The target is a bacterial ArsR family transcriptional regulator: MLNPNNKTHVIRSVMKAIYNLSDEENYSVYDAEDIASYLGLKQKIVDETIAILWDAGFLVECMTREDDGAATYCLTDRAIDLVEMG

The starting nanobody, numbered sequentially along its chain, is: QVQLVESGGGSVQAGGSLRLSCAASGTTSSITYYGWFRQAPGKEREGVAALIVKVDVPYYADSVKGRFTVSLDNAKNTVYLQMNSLKPEDTALYYCAAATGSYDSSSSRNDFDYWGQGTQVTVSA

The predicted pose of the binder on its target:
């Protein structure tokens, strides 16, 4: 379980989670709640982290899910390069 | 618009240390992300380190983890790359780059908006 007080670790983990949850073409059906469940983090922490990554240009909205209208998130090429860098 | 000027390159023996600086000027408040890149002769340019400005979160290439540290001095608008335990394989021209904006609306999201001129690092065996 991640330490939510380690901001650096949380940010890296959320980016890695989105990377891992995306398919081979950088496509994802997973929303913020799914990301939080995947990481074992509180929804609020993930929402705050997504906002940070969005402002830095690391996320785009990938799709809007049909059933609940939830936005899903994909990494930008900038973010993919960071995750793959190491 | 932003200008980036690198400094701090030079020659050292293997195991030595160097600290690169990248001074940013202009509309620096718009910078969201800094990167350090390097290119050795006959090789493709590769990412070395990066820093997410808003949260001060660094990323490193596997080949430099534990040896290099990126940091930002907000008061001076200067990003640093501290390079320790240098190896001959670290020999390259090192570039500072910066990206602006809170999102990348284009498919060319790997593009940095601004690049420095580069500073040479040479590590002798």
């Amino acid at each position: 379980m991640l330490n939510p007080n380690n901001k650096t670790h949380v940010i890296r983990s959320v980016m890695k989670a989105i990377y891992n949850l995306s398919d081979e073409e950088n496509y994802s059906v997973y929303d913020a709640e799914d990301i939080a469940s995947y990481l074992g983090l509180k929804q609020k922490i993930v929402d705050e982290t997504i906002a940070i990554l969005w402002d830095a240009g690391f996320l785009v909205e990938c799709m809007t899910r049909e059933d609940d209208g939830a936005a899903t998130y994909c990494l930008t090429d900038r973010a993919i390069d960071l995750v793959e860098m190491g | 618009q932003v200008q980036l000027v690198e400094s701090g390159g030079g020659s050292v023996q293997a195991g030595g240390s160097l600290r690169l600086s990248c001074a940013a000027s202009g509309t620096t408040s718009s910078i969201t992300y800094y990167g350090w890149f390097r290119q050795a002769p006959g090789k493709e340019r590769e990412g070395v380190a990066a820093l997410i400005v808003k949260v001060d979160v660094p990323y490193y290439a596997d080949s430099v983890k534990g040896r290099f540290t990126v940091s930002l001095d907000n008061a001076k608008n200067t990003v640093y790359l501290q390079m320790n335990s240098l190896k001959p394989e670290d020999t390259a021209l090192y570039y500072c780059a910066a990206a602006t904006g809170s999102y990348d609306s284009s498919s060319s999201r790997n593009d940095f908006d601004y690049w420095g001129q580069g500073t040479q690092v040479t590590v002798s065996a």

All structures and binding outcomes here are computed predictions, and none comes from an experiment.

The first variant, I52W, enlarges a CDR2 isoleucine that rests against target Phe58. Predicted affinity decreases relative to the starting design, which remains the reference. No reliable binding pose emerges, perhaps because the indole is too bulky for this space.

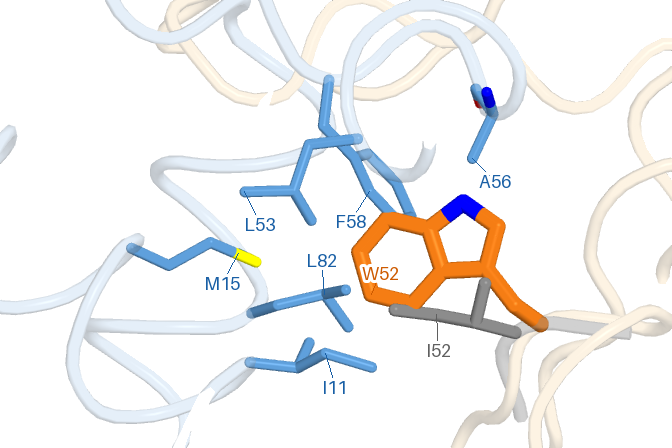
I52W (old side chain gray, new orange) is overlaid on the earlier pose near target Ile11, Met15 and Phe58 (blue). Each close-up shows one of several predicted models, with close polar atoms joined by dashes; the text counts only contacts that most of the models share.

V57I+D104H+R109D alters a CDR2 valine lying on target Thr8 and Ile11, a CDR3 aspartate grazing target Arg78, and a CDR3 arginine against target Asp77. The combination is predicted to be harmful, and its placement is uncertain. Crowding at 57 or repulsion between the new aspartate and target Asp77 could be responsible.

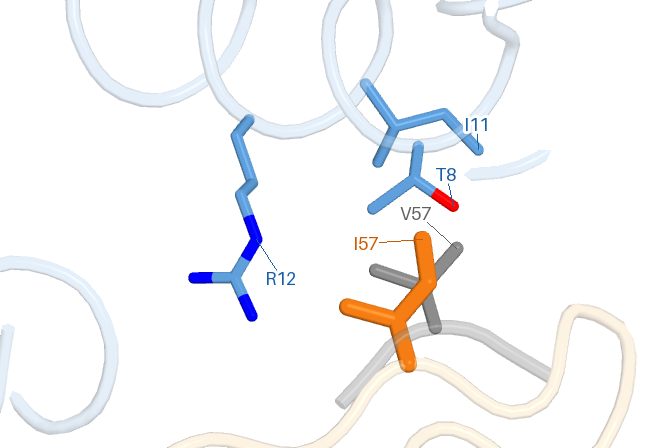
V57I is shown with target Thr8, Ile11 and Arg12.

In A99E+G101R+D104T, all the replaced residues are marginal CDR3 contacts: Ala99 and Asp104 with target Arg78, and Gly101 with target Asp55. Predicted affinity is essentially unchanged, so the reference stands. Glu99 forms a salt bridge with target Arg78, which binder Arg109 and Phe112 also engage, while Arg101 and Thr104 find no stable partner. These added contacts bring no evident net gain.

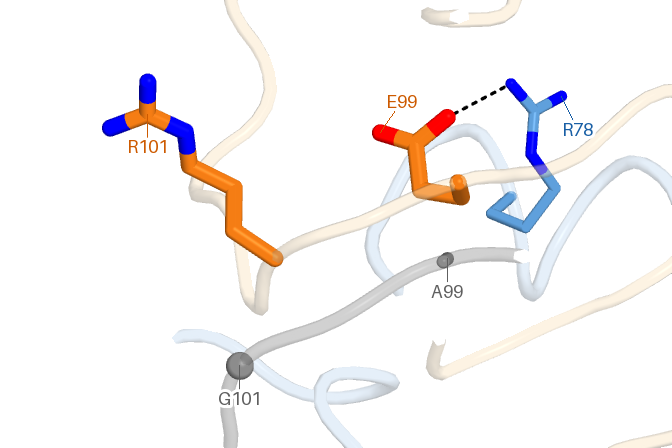
A99E and G101R appear with target Arg78.

T32V+K54S+P58E replaces CDR1 Thr32, which skims target Asp55, Ala56 and Arg78; CDR2 Lys54, salt-bridged to target Asp55; and CDR2 Pro58, whose backbone hydrogen-bonds to target Arg12. The set is predicted to be harmless, though it is not adopted. Val32 packs against target Ala56, Glu58 retains the backbone bond, and Ser54 gives up the salt bridge, which thus seems dispensable or compensated.

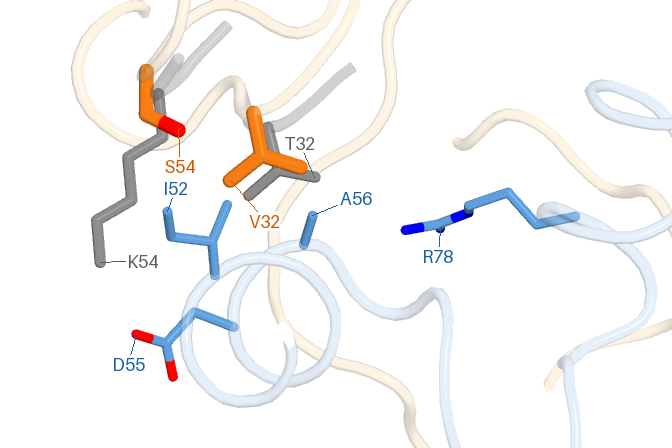
T32V and K54S are drawn with target Ile52, Asp55, Ala56 and Arg78.

Tyr33 in CDR1 lies against target Phe58, Arg78 and Leu82, while Val55 in CDR2 meets target Lys7, Ile11 and Ile52. Y33R+V55T+S102R changes both, along with a CDR3 serine lacking steady contacts. Predicted affinity decreases, and the complex cannot be modelled with confidence. Arg33 may repel target Arg78, and Thr55 would bring a hydroxyl into a largely nonpolar contact.

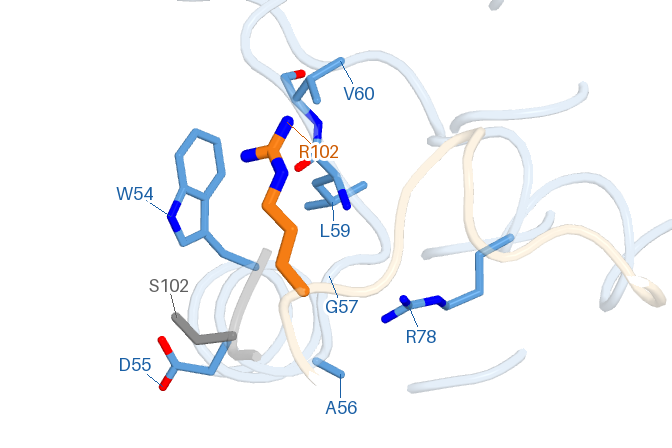
S102R is superimposed on the earlier pose near target Trp54, Asp55, Leu59 and Arg78.

Y59M+D104N+R109H removes the CDR2 tyrosine covering target Arg12, Met15 and Leu82, and changes the CDR3 residues beside target Arg78 and Asp77. This is predicted to be harmful, leaving no dependable pose. A flexible methionine may substitute poorly for a flat ring, although the loss of Arg109 could matter as much.

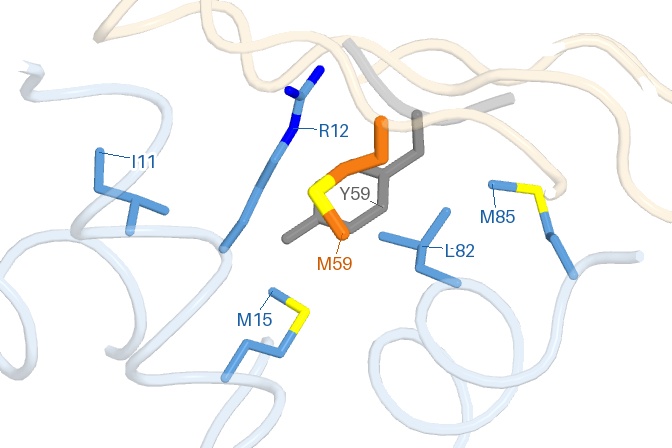
Y59M is shown among target Arg12, Met15, Leu82 and Met85.

I52R+P58F+Y103F edits the binder's contact with target Phe58, the proline bonded to target Arg12, and a CDR3 tyrosine brushing target Gly57. Predicted affinity decreases, and docking is uncertain. Like tryptophan, arginine may be too large at 52, and it adds charge beside a hydrophobic ring, but its effect is not isolated.

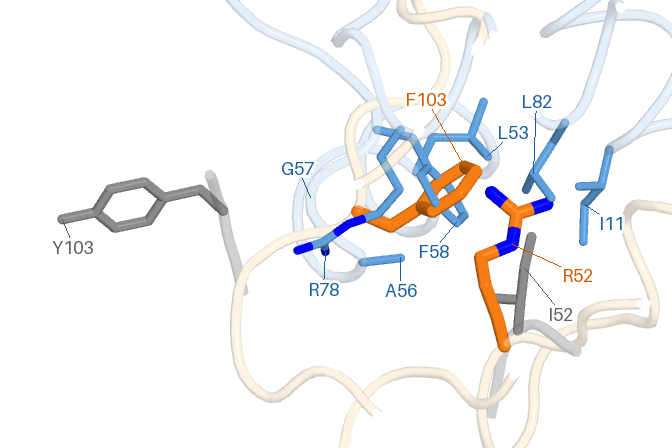
I52R and Y103F are laid over the earlier pose near target Gly57, Phe58 and Arg78.

T32D+Y59Q+Y103W revisits Thr32 near target Asp55, Tyr59 on the target's Arg12, Met15 and Leu82 patch, and Tyr103 near target Gly57. The variant is predicted to be harmful and has no well-defined pose. Glutamine offers little nonpolar surface to replace the ring, and Asp32 may repel target Asp55.

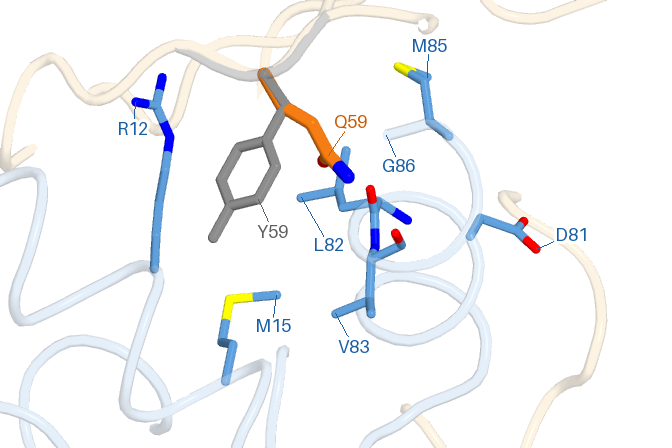
Y59Q is placed on the earlier pose beside target Arg12, Met15 and Leu82.

T32D+K54L+T100S+R109S combines the same Thr32 edit with changes to the lysine paired with target Asp55, a CDR3 threonine skimming target Arg78, and the arginine on target Asp77. Again predicted affinity decreases, without a trustworthy pose. Since an earlier variant tolerates losing the Lys54 salt bridge, the added acid or the missing Arg109 seems a likelier cause.

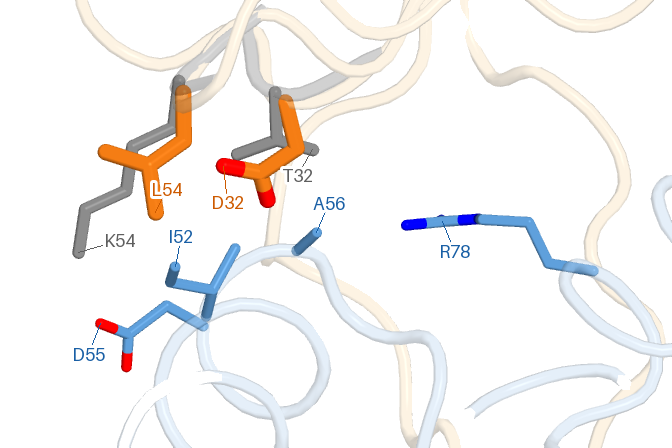
K54L and T32D are overlaid on the earlier pose near target Asp55, Ala56 and Arg78.

Y33I+S107P exchanges the tyrosine on target Phe58, Arg78 and Leu82, plus a CDR3 serine just reaching target Asp77. The pair is predicted to be harmless, and the starting design stays the reference. Ile33 keeps the packing on target Phe58 and Arg78, while Pro107 makes no lasting contact, suggesting that position 33 does not require a ring.

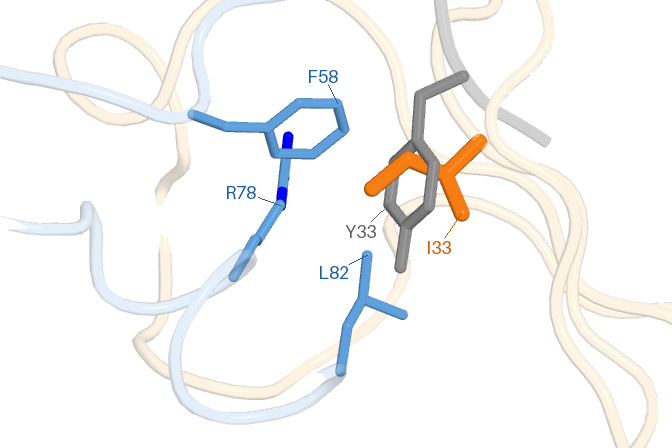
Y33I is drawn with target Phe58, Arg78 and Leu82.

Y33E+S108N changes that tyrosine again, together with CDR3 Ser108, which has no steady partner. Predicted affinity increases, and this variant becomes the reference. Glu33 still packs on target Phe58 and Leu82 and now forms a salt bridge with target Arg78, while Asn108 lightly touches target Asp77. Charge complementarity is a plausible reason, though either edit may contribute.

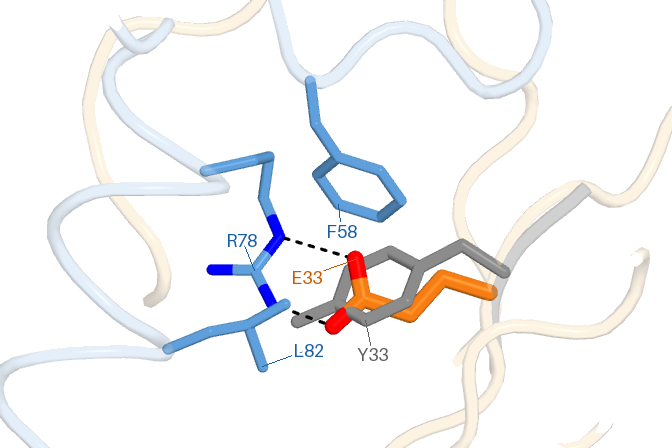
Y33E is shown with target Phe58, Arg78 and Leu82.

Y59F+S102R+S105G takes the hydroxyl from Tyr59, currently against target Arg12 and Leu82, and replaces two CDR3 serines without stable contacts. The combination is predicted to be helpful and is carried forward. Phe59 also reaches target Met15, which may reflect a better hydrophobic fit, although Glu33 loses touch with target Leu82. Gly105 grazes target Val60, and Arg102 packs on target Arg78 despite their like charges. Arg102 is therefore unlikely to explain, by itself, the predicted harm of Y33R+V55T+S102R.

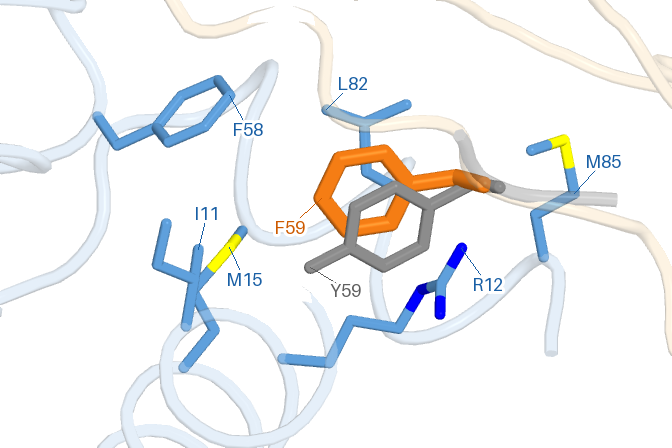
Y59F appears among target Arg12, Met15, Phe58 and Leu82.

V57A+P58T+D104E+S107T alters the valine on target Thr8 and Ile11, the proline bonded to target Arg12, and two CDR3 residues now lacking firm contacts. Predicted affinity increases, making this the reference. Ala57 and Thr58 preserve their predecessors' contacts, Glu104 remains unengaged, and Thr107 brushes target Val60. Binder Arg109 settles against target Gly57 and the like-charged Arg78, while binder Asn110 loses a hydrogen bond to target Asp81. A subtle reseating of the loops may be responsible, but the contacts single out no edit.

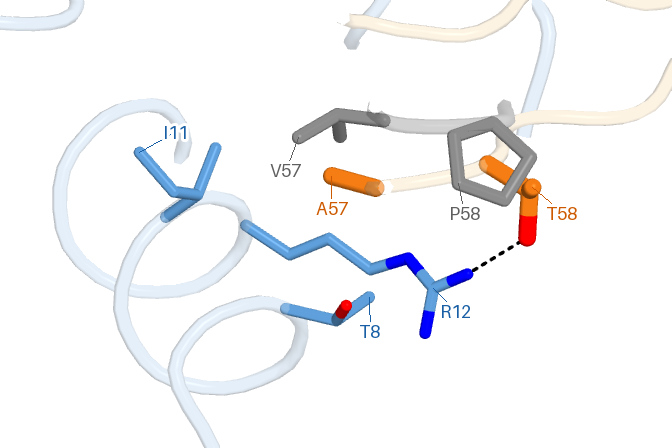
V57A and P58T are drawn beside target Thr8, Ile11 and Arg12.

A57Y+F59Y enlarges the alanine on target Thr8 and Ile11 and returns the hydroxyl to the ring over target Arg12, Met15 and Leu82. Predicted affinity decreases sharply, and no credible pose remains. Because earlier designs accommodate Tyr59, the stronger suspect is Tyr57, which probably cannot fit against the target helix.

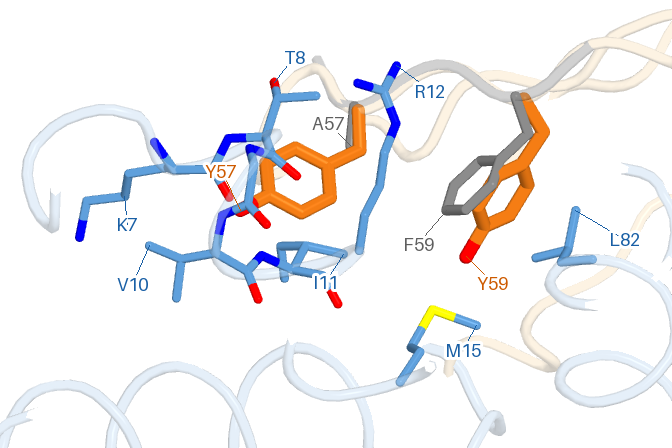
F59Y and A57Y are superimposed on the earlier pose near target Thr8, Ile11, Arg12 and Met15.

A50L+A57N+G101A+F112Y changes CDR2 Ala50, at the fringe of target Arg78, Leu82 and Met85; Ala57, on target Thr8 and Ile11; Gly101, near target Asp55 and Ala56; and CDR3 Phe112, on target Arg78. The set is predicted to be very harmful, with no reliable placement. Every edit adds bulk, so crowding is plausible, though its location is unresolved.

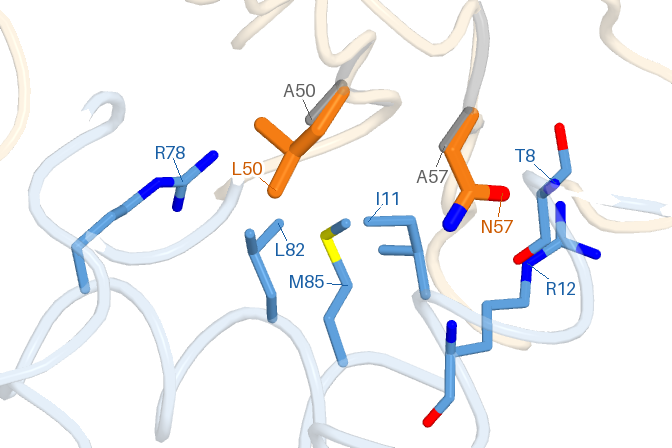
A57N and A50L are set on the earlier pose with target Thr8, Ile11, Arg78 and Leu82.

E33I+N108Y replaces the glutamate that packs on target Phe58 and pairs with target Arg78, and the asparagine that by now hydrogen-bonds to the side chain and backbone of target Asp77. Predicted affinity decreases greatly. Ile33 retains only the packing on target Phe58, and Tyr108 scarcely reaches target Asp77. Binder Thr32, Asn110 and Phe112 also lose contacts, and a regained salt bridge from Lys54 to target Asp55 does not compensate. Losing both polar anchors probably loosens the surrounding interface.

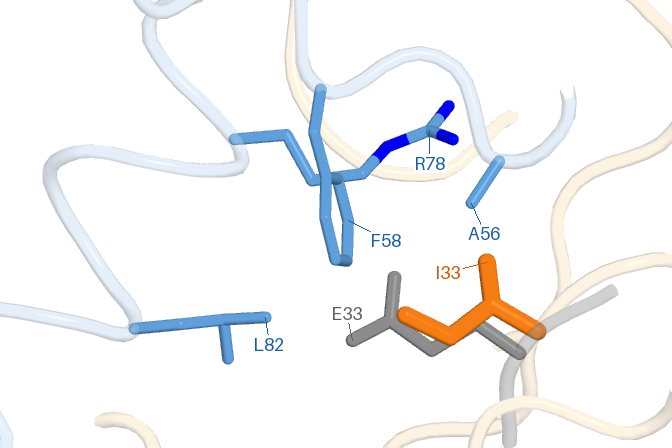
E33I is shown with target Ala56, Phe58, Arg78 and Leu82.

N108S alone returns the asparagine bonded to target Asp77 to the original serine. This single edit is predicted to be very harmful, and the pose becomes uncertain. Serine is presumably too short to reproduce the amide's hydrogen bonds, on which the reference appears to depend.

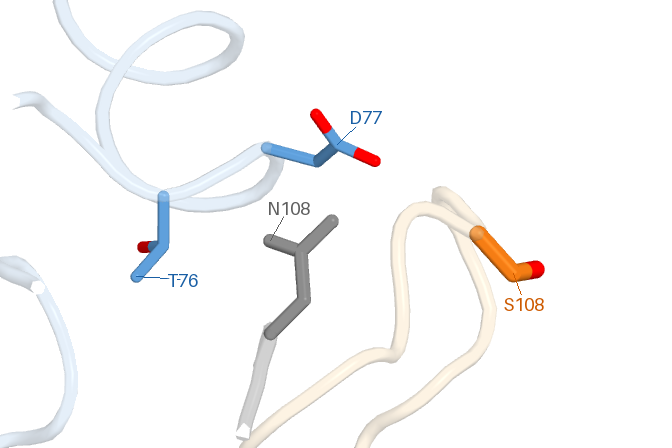
N108S is overlaid on the earlier pose beside target Thr76 and Asp77.

F112M swaps the CDR3 ring lying on target Arg78 for a flexible thioether side chain. Predicted affinity increases, and the edit is kept. Met112 maintains that packing, binder Arg109 gains hydrogen bonds to the backbone of target Ala56 and Asp77, and framework Ala61 meets target Met85. Methionine may let the nanobody seat more closely.

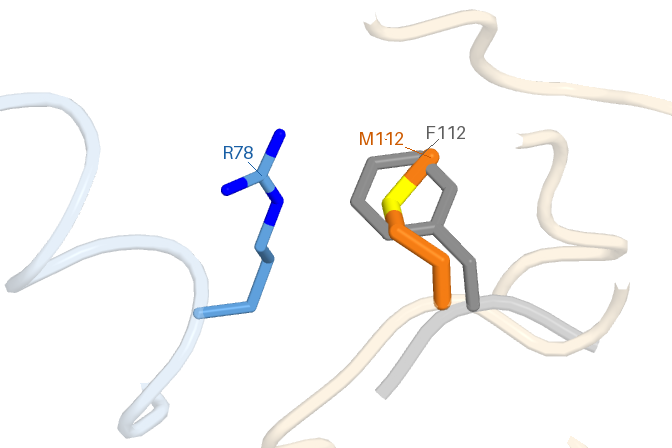
F112M is drawn with target Arg78.

This last variant is the best overall, with a confidently modelled interface and far higher predicted affinity than the start. It carries Y33E+V57A+P58T+Y59F+S102R+D104E+S105G+S107T+S108N+F112M.

Its sequence is: QVQLVESGGGSVQAGGSLRLSCAASGTTSSITEYGWFRQAPGKEREGVAALIVKVDATFYADSVKGRFTVSLDNAKNTVYLQMNSLKPEDTALYYCAAATGRYEGSTNRNDMDYWGQGTQVTVSA

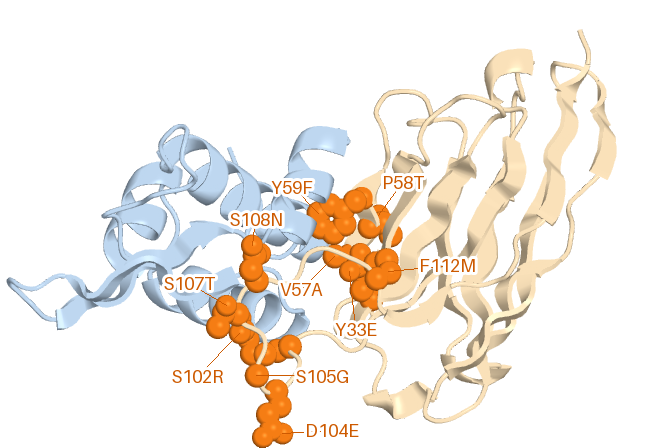
The whole final complex shows the target in pale blue, the binder in pale orange, and side chains that differ from the start as orange spheres.

For this target, the predictions favor polar anchors around its Asp77 and Arg78: an asparagine at binder position 108 to hydrogen-bond with the former, and a glutamate at 33 to pair with the latter. Methionine is preferred to phenylalanine at 112, and single edits support only the choices at 108 and 112 among those adopted. Binder Arg102 and Arg109 hydrogen-bond to the target's backbone, around Trp54 to Leu59 and, for Arg109, also at Asp77 and Arg78.

In CDR2, the favored pattern is compact and mostly nonpolar: Ile52 on target Phe58, Val55 and a small Ala57 on target Ile11, and Phe59 across target Arg12, Met15 and Leu82. Binder Thr58 hydrogen-bonds to target Arg12, while framework Ala61, Asp62 and Lys65 hold the target's terminal Met85 and Gly86. The predictions argue against tryptophan at 52 and serine at 108. Less certainly, since these edits come in combinations, they disfavor bulk at 57, an acid at 32, a positive charge at 33, and removal of the ring at 59 or the arginine at 109.